Target: plasmid stabilization system protein from Pedobacter (possibly one domain of it)

Target sequence: MEYDAVFSSHVKDELQESYDWYEGKQLGLGERFLTIIERAVSTICRHPAAFSIKLNKFREYPVPKFLYVIIYEIVPDKGGVYILHVFNTYLNPKKK

Starting binder sequence: SAAEELARDAAERLAEIESKDFKREQFRNAFEEGLSLEQLAEVASEFVLAMLEEFEDEDESPEEYAEEYMDAFREAVAEVRAQ

In silico complex, binder last:
């Protein structure tokens, strides 16, 4: 049975910022980025326990070609996954 | 937040995350969580196909990445079968 994904408000902002950044680099690259993320989330929903727990209940799905990491947790009582972050070092102004 | 700090740490570790040893450990941990060989083969196939499709239109050869990823899967399977 495939789980359902719920995105945090952080992820919605992160995806918008990343999309805008990639589209600024090259027309259509933001769409490719979103396709990669959608595919990754689909895999997470089909096999949520396939990726290791790193801290508490948080799990880590790497997106190495785009230098992103998806942070999520499983919500088993609703058959869902909660997508907490889609994070990239190029677009993080808080790294200082 | 703890989730945000994990994301930053993981992003800084991306080269390590792409290593063959890390990929093998990832499959091994999933076996320990109870996923079947069939489920893990599906995950490995989906991940490889996603990577191949996303970079097929650039002058990049994803076949080496796919081979290394599948080698990590086979090594993890061998470790599980030795138990």
């Amino acid at each position: 049975m495939e789980y359902d994904a719920v995105f945090s408000s952080h992820v919605k902002d992160e995806l918008q910022e990343s999309y805008d950044w990639y589209e600024g680099k090259q027309l259509g690259l933001g769409e490719r980025f979103l396709t990669i993320i959608e595919r990754a989330v689909s895999t997470i929903c089909r096999h949520p326990a396939a990726f290791s727990i790193k801290l508490n209940k948080f799990r880590e799905y790497p997106v190495p070609k785009f230098l992103y990491v998806i942070i999520y947790e499983i919500v088993p009582d609703k058959g869902g996954v909660y997508i907490l972050h889609v994070f990239n070092t190029y677009l993080n102004p808080k790294k200082k | 937040s703890a989730a945000e700090e994990l994301a930053r740490d993981a992003a800084e570790r991306l080269a390590e995350i792409e290593s063959k040893d890390f990929k093998r450990e990832q499959f091994r941990n999933a076996f320990e969580e109870g996923l079947s060989l069939e489920q893990l083969a599906e995950v490995a196939s989906e991940f490889v196909l996603a990577m191949l499709e996303e970079f097929e239109d650039e002058d990049e050869s994803p076949e080496e990445y796919a081979e290394e990823y599948m080698d990590a899967f086979r090594e993890a399977v061998a470790e599980v079968r030795a138990q």

No laboratory measurements stand behind this account: the structures and the effects on binding are all computational predictions.

## Step 1: positions 23, 43, 44 and 50

Four edits are made to the starting binder: K23A in helix 2, and V43A, A44G and A50D in helix 3. The model cannot place the starting binder on the target reliably, so the old residues have no contacts to describe. What do two smaller side chains, a glycine and a new acid do?

Result: The set is expected to enhance affinity, and it becomes the best design so far. The model now has a dependable placement. In it the binder's Ala43 packs against the target's His47, while Asp50 lies against the target's Arg39 and hydrogen-bonds to Thr43 and Tyr61. Ala23 and Gly44 have no steady contact with the target. An acid beside an arginine is a plausible source of some of the gain, but the four edits are not separated.

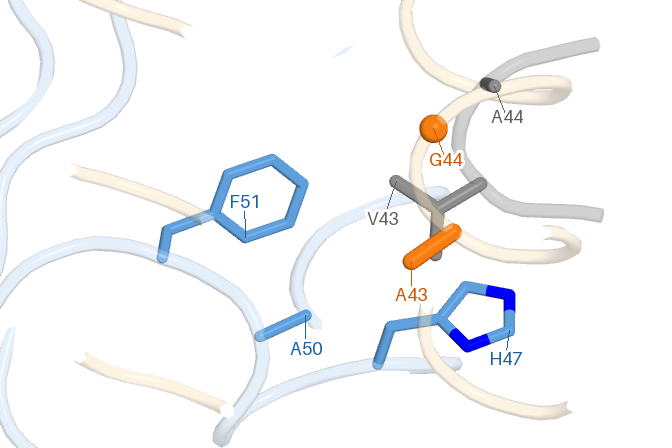
Close-up of V43A and A44G, with the old side chains gray, the new ones orange and the target's His47, Ala50 and Phe51 blue. Throughout, dashed lines are the polar contacts of just the one model drawn; a bond that most other predictions lack is treated as absent in the text.

## Step 2: positions 6, 33, 46 and 47

The edits are L6F, E33M, E46I and F47W. In the best design so far, the binder's Leu6 sits among the target's Lys54, Leu55, Phe58 and Ile71. Glu33 forms a salt bridge with Arg59, Glu46 pairs with Arg46 and hydrogen-bonds to His47, and Phe47 packs on Phe51, Tyr61 and Pro62. Can bulkier rings and greasy side chains take over these roles?

Result: Affinity is expected to fall sharply, so the edits are dropped. The binder loses its reliable placement, leaving no new contacts to read. A likely factor is that methionine and isoleucine carry no charge to offer the target's arginines, though the ring swaps may matter as well.

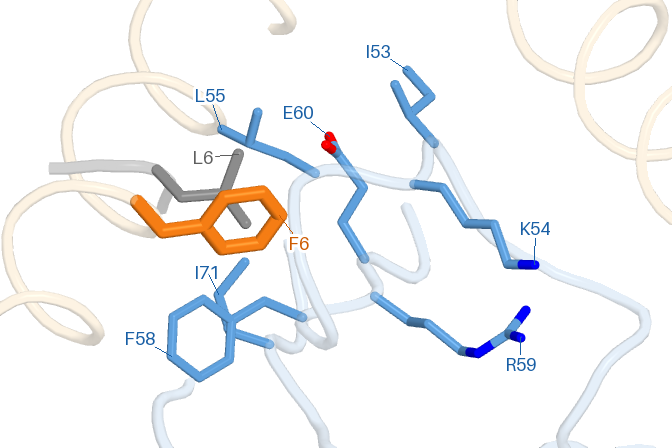
Close-up of L6F, with the target's Ile53, Lys54, Leu55, Phe58, Arg59, Glu60 and Ile71.

## Step 3: positions 29, 53 and 55

Here the edits are N29K, E53Q and F55W. The binder's Asn29 packs on the target's Ser52. Glu53 lies against Arg39, and its backbone hydrogen-bonds to Arg32. Phe55 rests on Lys65. Does the interface accept an added positive charge, a lost negative one and a larger ring?

Result: This combination is expected to reduce affinity, and the best design so far stands. No trustworthy arrangement of the complex remains, so the contacts cannot show which edit does the harm. One possibility is that the extra positive charge suits a surface already rich in arginine and lysine poorly.

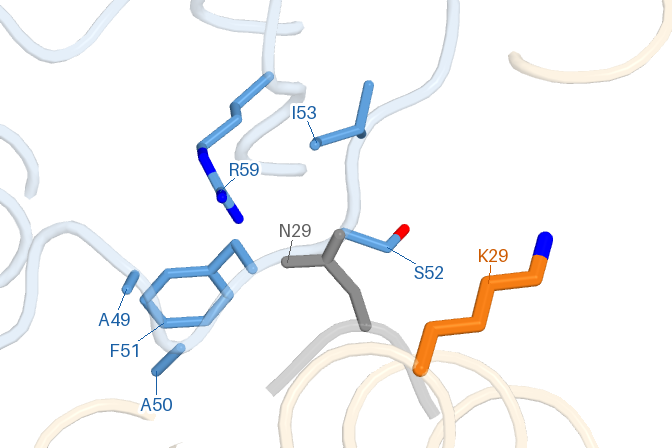
Close-up of N29K, with the target's Ala49, Ala50, Phe51, Ser52, Ile53 and Arg59.

## Step 4: positions 46, 55 and 57

The edits are E46G, F55K and D57S. As before, the binder's Glu46 pairs with the target's Arg46 and bonds to His47, and Phe55 packs on Lys65. Asp57, in the loop after helix 3, forms a salt bridge with Arg32. How much depends on these charges and this ring?

Result: A large loss of affinity is expected, and nothing is carried forward. The predicted placement falls apart. The set removes two acids that face arginines and puts a lysine beside the target's Lys65, so unfavorable charge is the probable common thread.

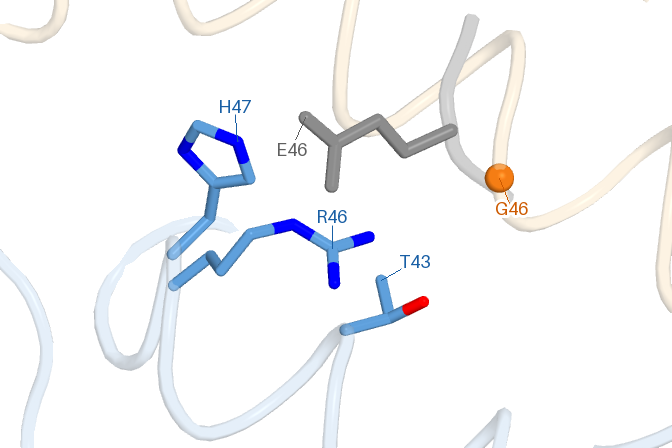
Close-up of E46G, with the target's Thr43, Arg46 and His47.

## Step 5: positions 10, 33 and 46

A10L joins E33M and E46I. The binder's Ala10, in helix 1, packs on the target's Val69, while Glu33 and Glu46 hold their salt bridges with Arg59 and Arg46. Is there room for a larger side chain at 10, and can the two acids be spared?

Result: The edits are expected to reduce affinity strongly, and the best design so far is unchanged. Once more the model gives no dependable complex. Losing both acids is a reasonable suspect, since each faces an arginine, but A10L is not tested apart from them.

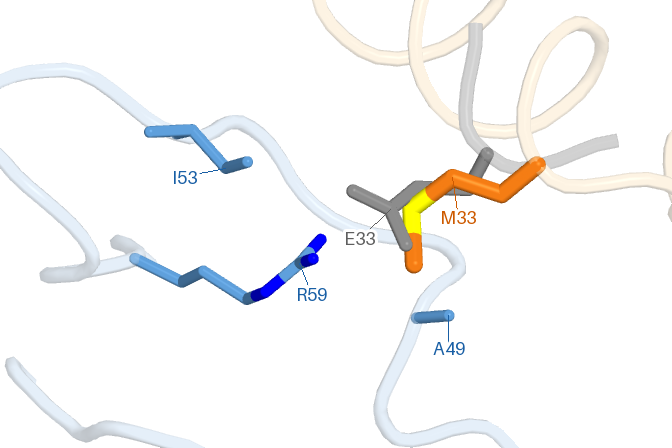
Close-up of E33M, laid onto the earlier design's pose, with the target's Ala49, Ile53 and Arg59.

## Step 6: positions 8, 47 and 56

The edits are R8N, F47L and E56Y. The binder's Arg8 packs on the target's Phe87 and Lys94, Phe47 sits against Phe51, Tyr61 and Pro62, and Glu56 only grazes Arg32. Would shorter side chains at 8 and 47, with a ring at 56, still hold the surface?

Result: Affinity is expected to drop by a wide margin, and the set is discarded. The complex is no longer placed with confidence. Leucine is greasy like phenylalanine but has no flat ring to lay on the target's aromatic residues, which may be part of the problem.

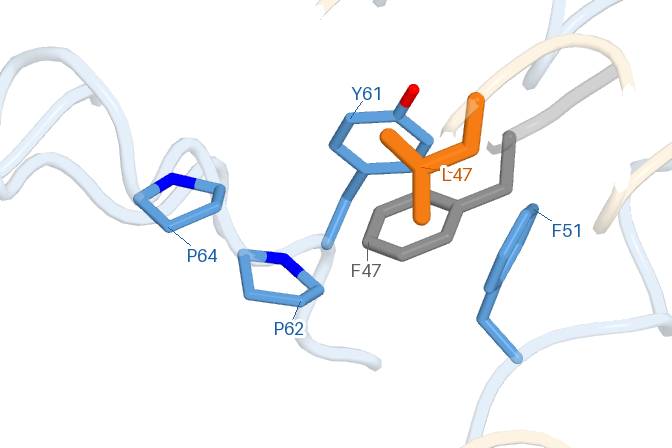
Close-up of F47L, with the target's Phe51, Tyr61, Pro62 and Pro64.

## Step 7: positions 22, 46 and 53

The edits are F22Y, E46D and E53L. The binder's Phe22, in helix 2, packs on the target's Pro62. Glu46 pairs with Arg46 and bonds to His47, and Glu53 lies on Arg39 with its backbone bonded to Arg32. What follows from adding a hydroxyl, shortening one acid and replacing another with leucine?

Result: The trio is expected to enhance affinity, and all three edits are carried forward. Tyr22, Asp46 and Leu53 keep the contacts of the residues they replace, and the binder's Ala10 now also touches the target's Glu60. That small change hardly explains the improvement, and the contacts do not say which edit matters most.

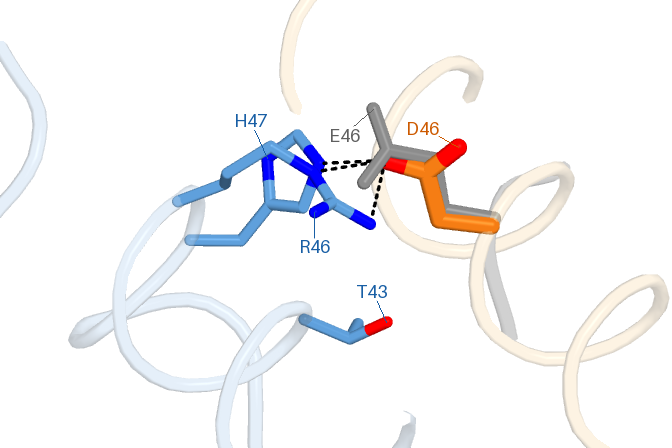
Close-up of E46D, with the target's Thr43, Arg46 and His47.

## Step 8: positions 22, 53 and 54

The edits are Y22E, L53Q and E54F. The binder's Tyr22 packs on the target's Pro62, and Leu53 lies on Arg39. Glu54 packs among Ile36, Val63, Lys65 and Phe66, while its side chain hydrogen-bonds to the backbone of Lys65 and Phe66. Can polar and greasy residues trade places here?

Result: These edits are expected to reduce affinity severely, and the best design so far remains. The model loses its hold on the complex. Phenylalanine cannot replace the hydrogen bonds of Glu54, a likely contributor alongside the other two changes.

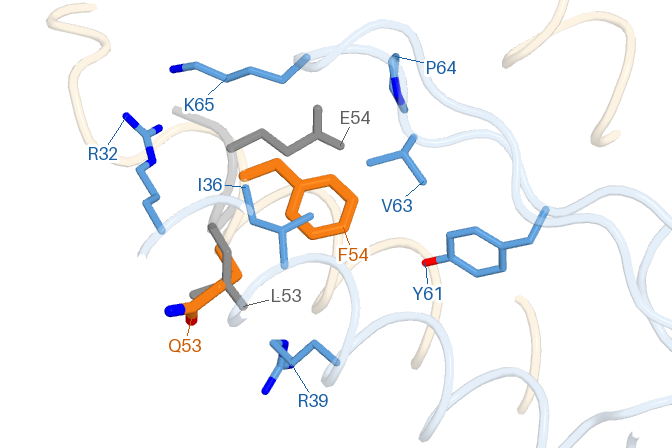
Close-up of E54F and L53Q, with the target's Arg32, Ile36, Arg39, Tyr61, Val63, Pro64 and Lys65.

## Step 9: positions 6, 10, 46 and 54

The edits are L6E, A10S, D46Q and E54M. The binder's Leu6 sits among the target's Lys54, Leu55, Phe58 and Ile71, and Ala10 packs on Glu60 and Val69. Asp46 pairs with Arg46, and Glu54 bonds to the backbone of Lys65 and Phe66. What if the greasy spot gains a charge and two acids lose theirs?

Result: Predicted affinity suffers a large loss, so none of the four is kept. No credible placement survives. A charged group at 6 is a poor match for Phe58 and Ile71, which probably adds to the cost of the missing acids.

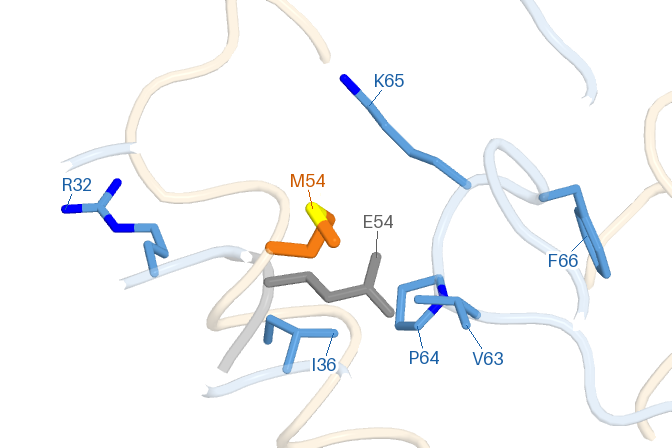
Close-up of E54M, with the target's Arg32, Ile36, Val63, Pro64, Lys65 and Phe66.

## Step 10: positions 19, 31, 55 and 61

The edits are S19I, F31L, F55Y and S61D. Of the old residues, only the binder's Phe55 has a steady contact, with the target's Lys65. Ser19, Phe31 and Ser61 have none. Is there anything to gain at positions that mostly stand clear of the target?

Result: The four together are expected to enhance affinity, giving a new best design. Ile19 now packs on the target's Pro62 and Pro64, a natural match of nonpolar surfaces that may help. Tyr55 stays on Lys65, while Leu31 and Asp61 still touch nothing steadily. Elsewhere, the binder's Tyr22 hydrogen-bonds to the target's Glu60, Gln26 bonds to that residue's backbone, and Glu54 reaches Pro64. The binder's Ala30 loses its contact with Ala50.

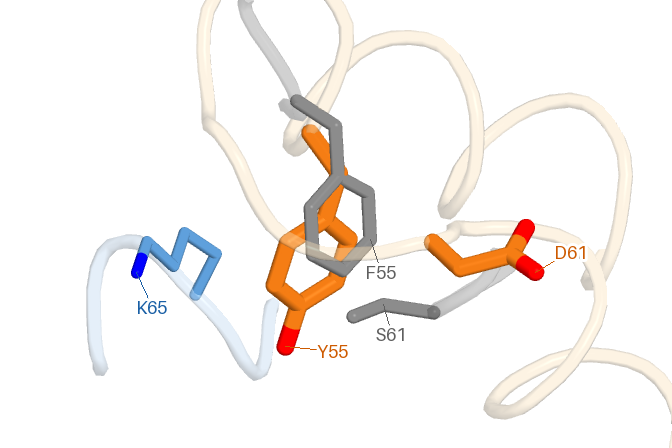
Close-up of F55Y and S61D, with the target's Lys65.

## Step 11: positions 4, 13 and 54

The edits are E4K, R13K and E54L. The binder's Glu4 packs on the target's His85, and Arg13 forms a salt bridge with Glu60. Glu54 packs along Ile36 and Val63 to Phe66, with side-chain hydrogen bonds to the backbone of Lys65 and Phe66. Do a reversed charge, a swapped base and a greasy residue serve as well?

Result: They are expected to reduce affinity, and the best design so far holds. Lys4 touches His85 and Phe87, but Lys13 has no steady contact. Leu54 keeps most of its packing, yet its side chain cannot form the lost hydrogen bonds, which probably counts against it.

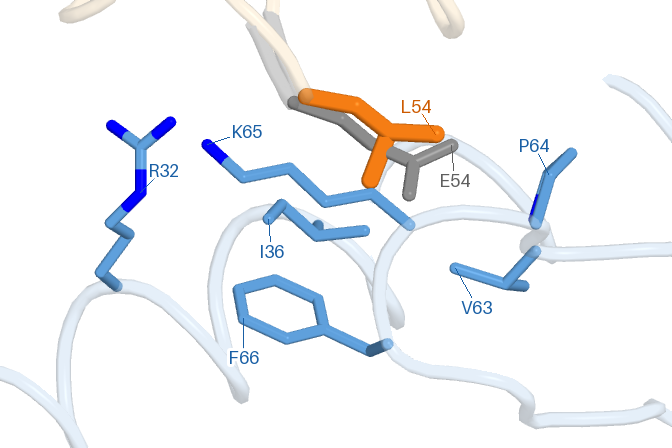
Close-up of E54L, with the target's Arg32, Ile36, Val63, Pro64, Lys65 and Phe66.

## Step 12: positions 3, 65 and 66

The edits are A3L in helix 1, and Y65M and A66I in helix 4. The binder's Ala3 packs on the target's Phe58, while Tyr65 and Ala66 have no steady contact. What does extra nonpolar bulk do at these places?

Result: The set is expected to enhance affinity and becomes the best design so far. Leu3 covers Leu84 and His85 as well as Phe58, and Met65 now packs on Pro64, while Ile66 remains clear of the target. The broader nonpolar contact at 3 is a sensible partial explanation, though the edits are not tested singly.

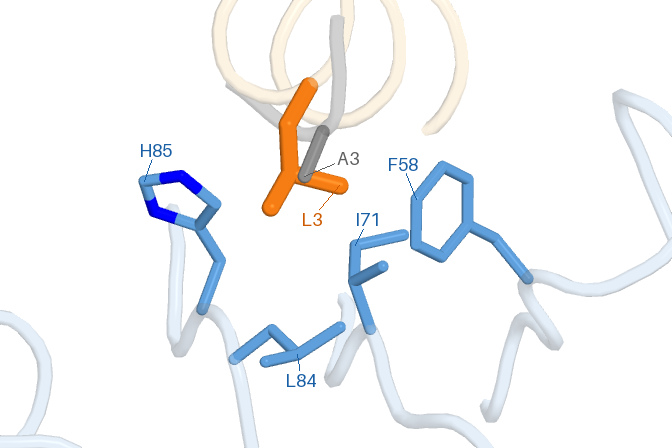
Close-up of A3L, with the target's Phe58, Ile71, Leu84 and His85.

## Step 13: positions 7, 12, 22 and 42

The edits are A7L, E12Q, Y22F and E42K. The binder's Ala7 packs on the target's Ile71, His85 and Phe87. Tyr22 lies on Ser52, Glu60 and Pro62 and hydrogen-bonds to the backbone of the first two. Glu12 and Glu42 are only marginally in contact, with Thr89 and His47. Can the small residue grow and the tyrosine lose its hydroxyl?

Result: Affinity is expected to decline steeply, and the edits are rejected. Leu7 keeps only Phe87, and Phe22 keeps only Pro62. Lys42 packs on His47, but Gln12 touches nothing steadily. Phenylalanine has no hydroxyl for the lost hydrogen bonds, a probable part of the damage.

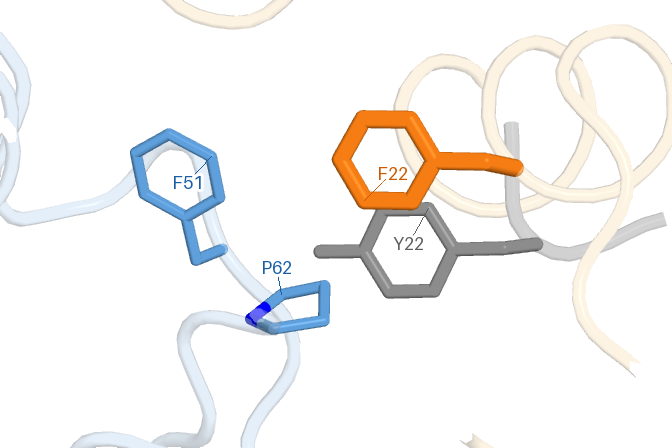
Close-up of Y22F, with the old binder laid onto the new pose and the target's Phe51 and Pro62.

## Step 14: positions 42, 43, 49 and 50

The edits are E42H, A43T, L49Q and D50W, all in helix 3. The binder's Ala43 packs on the target's His47, and Asp50 pairs with Arg39 and bonds to Thr43 and Tyr61. Glu42 and Leu49 have only fleeting contact, with His47 and Arg39. How tolerant is this helix face?

Result: The edits are expected to reduce affinity greatly, so the earlier design is retained. The complex can no longer be modelled with confidence. Tryptophan is far larger than aspartate and has no negative charge for Arg39, which plausibly contributes.

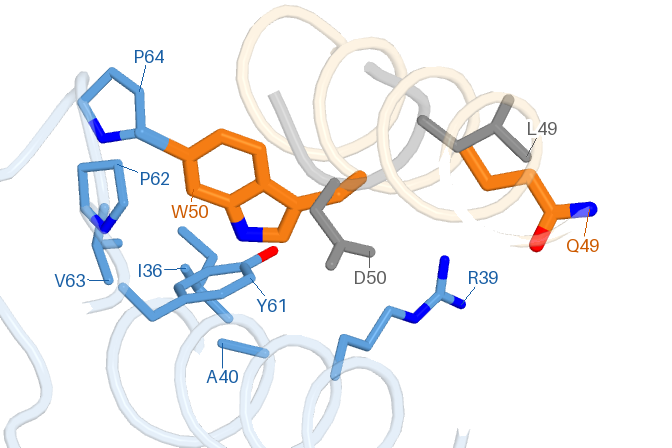
Close-up of D50W and L49Q, with the target's Ile36, Arg39, Ala40, Tyr61, Pro62, Val63 and Pro64.

## Step 15: positions 26, 78 and 80

The edits are Q26M in helix 2, and A78E and V80A in helix 4. The binder's Gln26 packs on the target's Phe51 and hydrogen-bonds to the backbone of Ala50. Ala78 and Val80 have no steady contact. Does the amide at 26 earn its place?

Result: A loss of affinity is expected, and the best design so far does not change. Met26 still packs on Phe51 but no longer bonds to Ala50, as its side chain lacks the amide. That is the likeliest reason, since positions 78 and 80 remain out of contact, though they could act through the binder's own fold.

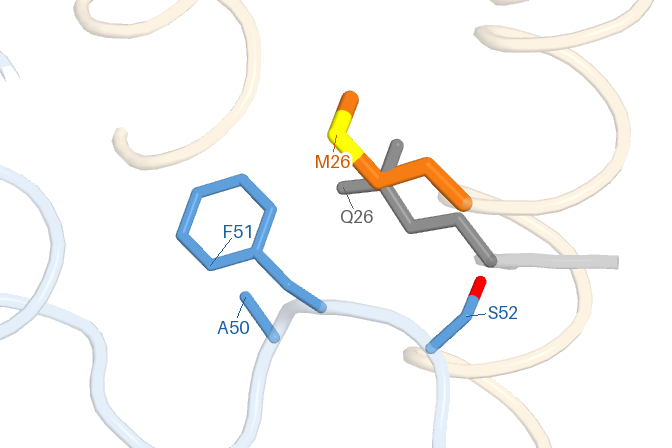
Close-up of Q26M, with the target's Ala50, Phe51 and Ser52.

## Step 16: positions 8, 14 and 60

The edits are R8G, L14Q and E60V. The binder's Arg8 packs on the target's Phe87 and Thr89 and hydrogen-bonds to the backbone of Asn92. Leu14 rests on Pro62, and the binder's Glu60 forms a salt bridge with Lys65. What if all three anchors are trimmed or neutralized?

Result: Affinity is expected to fall heavily, and the set is abandoned. The binder shifts on the target, none of the three new residues makes steady contact, and Leu3 loses its nonpolar neighbors. Glycine has no side chain to reach the surface and valine has no charge for Lys65, so a loosened grip is a fair inference.

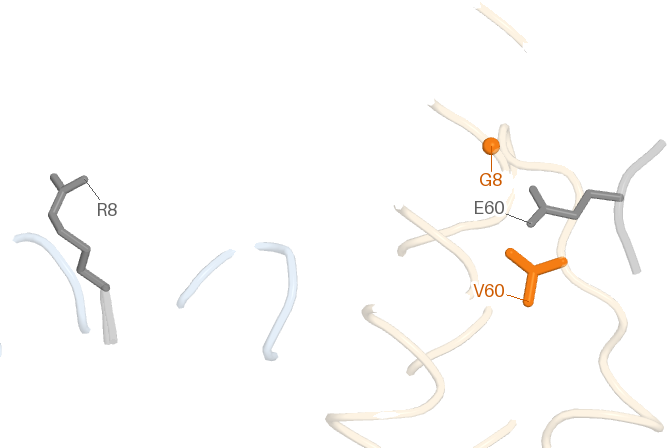
Close-up of R8G and E60V, with the old binder laid onto the new pose and no target residue near enough to be drawn.

## Step 17: positions 3, 10, 50 and 53

The edits are L3A, A10I, D50E and L53E. The binder's Leu3 covers the target's Phe58, Leu84 and His85, and Ala10 packs on Glu60 and Val69. Asp50 pairs with Arg39 and bonds to Thr43 and Tyr61, while Leu53 lies on Ile36 and Arg39. Is a longer acid at 50 as good, and does another acid at 53 help?

Result: The combination is expected to reduce affinity, and it is not adopted. Ala3 loses steady contact, while Ile10 packs on Lys54, Glu60 and Ile71. Glu53 gains a salt bridge with Arg39, but Glu50 merely packs there and loses its hydrogen bonds. The charge at 50 is unchanged, so side-chain length probably matters too.

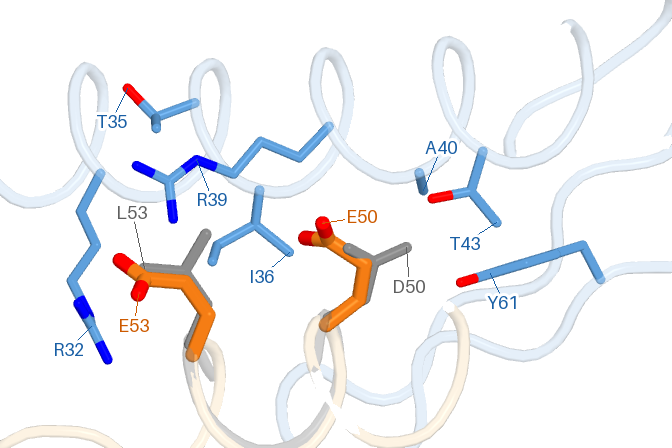
Close-up of D50E and L53E, with the target's Arg32, Thr35, Ile36, Arg39, Ala40, Thr43 and Tyr61.

## Step 18: positions 7, 33, 54 and 60

The edits are A7E, E33K, E54Y and E60F. The binder's Ala7 packs on the target's Ile71, His85 and Phe87. Glu33 and Glu60 form salt bridges with Arg59 and Lys65, and Glu54 packs along Ile36 and Val63 to Phe66 while bonding to the backbone of Lys65 and Phe66. Can other chemistry replace these acids?

Result: The edits are expected to reduce affinity drastically, and they go no further. Glu7 bonds to His85 but comes near the target's Glu14, which has the same charge. Lys33 moves onto Ile53, Tyr54 bonds to Tyr61 instead of the backbone, and Phe60 only packs on Lys65. The loss of acids facing basic residues is the simplest partial explanation.

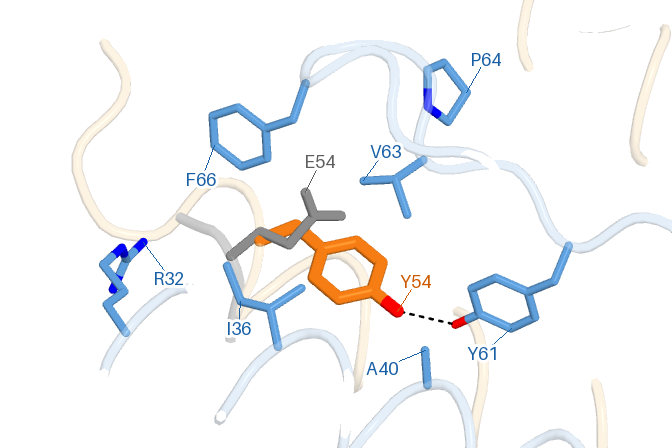
Close-up of E54Y, with the target's Arg32, Ile36, Ala40, Tyr61, Val63, Pro64 and Phe66.

## Step 19: positions 11, 35 and 50

The edits are A11I, L35F and D50Y. The binder's Ala11 packs on the target's Thr89, Leu35 lies on Ala49 and Ala50, and Asp50 holds Arg39, Thr43 and Tyr61. Do these places welcome more bulk?

Result: A marked loss of affinity is expected, leaving the best design so far in place. The model finds no reliable position for the binder. Tyrosine can hydrogen-bond but lacks aspartate's negative charge, a likely handicap beside Arg39. The parts played by 11 and 35 stay unresolved.

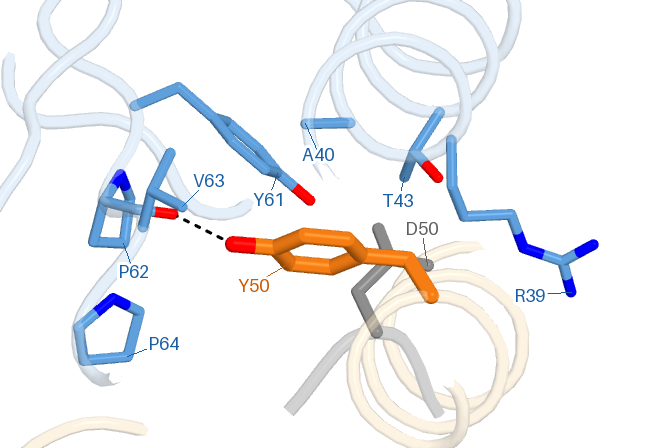
Close-up of D50Y, with the target's Arg39, Ala40, Thr43, Tyr61, Pro62, Val63 and Pro64.

## The best design overall

The design from step 12 finishes as the best. It is expected to bind far more strongly than the starting binder, and its complex is modelled with confidence.

Final binder sequence: SALEELARDAAERLAEIEIKDYAREQFRNALEEGLSLEQLAEAGSDFVLDMLLEYEDEDEDPEEMIEEYMDAFREAVAEVRAQ

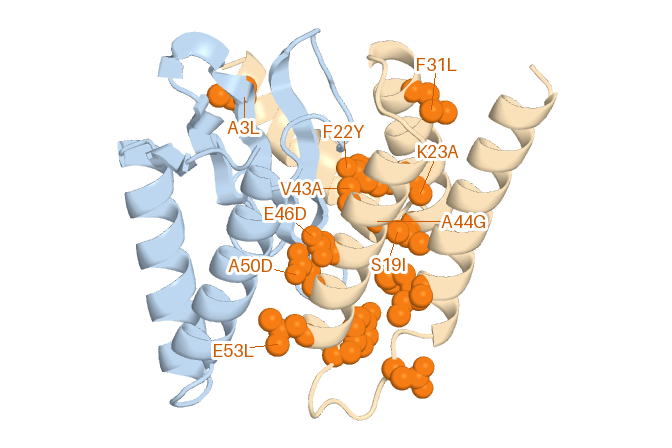
The whole final complex, with the target pale blue, the binder pale orange and the side chains that differ from the start shown as orange spheres.

## What this target wants from a binder

The predictions favor acids opposite the target's basic residues. On the binder, Glu33 faces Arg59, Asp46 faces Arg46, Asp50 faces Arg39 and Glu60 faces Lys65. Every neutral or basic replacement tried at these positions belongs to a losing set. Length may matter too: aspartate replaces glutamate at 46 in a winning set, while glutamate at 50 appears in a losing one. More acid is not always better, as the set that restores glutamate at 53 loses despite a new salt bridge.

Position 54 favors glutamate, which combines packing with hydrogen bonds to the target's backbone. Phenylalanine, methionine, leucine and tyrosine all appear there in losing sets. Tyr22 and Gln26 also seem to earn their places by pairing packing with hydrogen bonds.

Helix 1 needs nonpolar side chains of the right size. Leucine suits positions 3 and 6, while alanine is the safer choice at 7, 10 and 11, where every larger residue tried comes in a losing set. Arg8 is worth keeping for its reach to Phe87, Thr89 and Asn92. In helix 3, Phe47 is best left alone, and position 55 favors tyrosine over tryptophan or lysine.

What to avoid, then, is removing acids that face arginine or lysine, adding bulk where helix 1 lies close, and giving up hydrogen bonds for grease. Nearly all these lessons come from edits made together, so each is a strong hint rather than an isolated effect.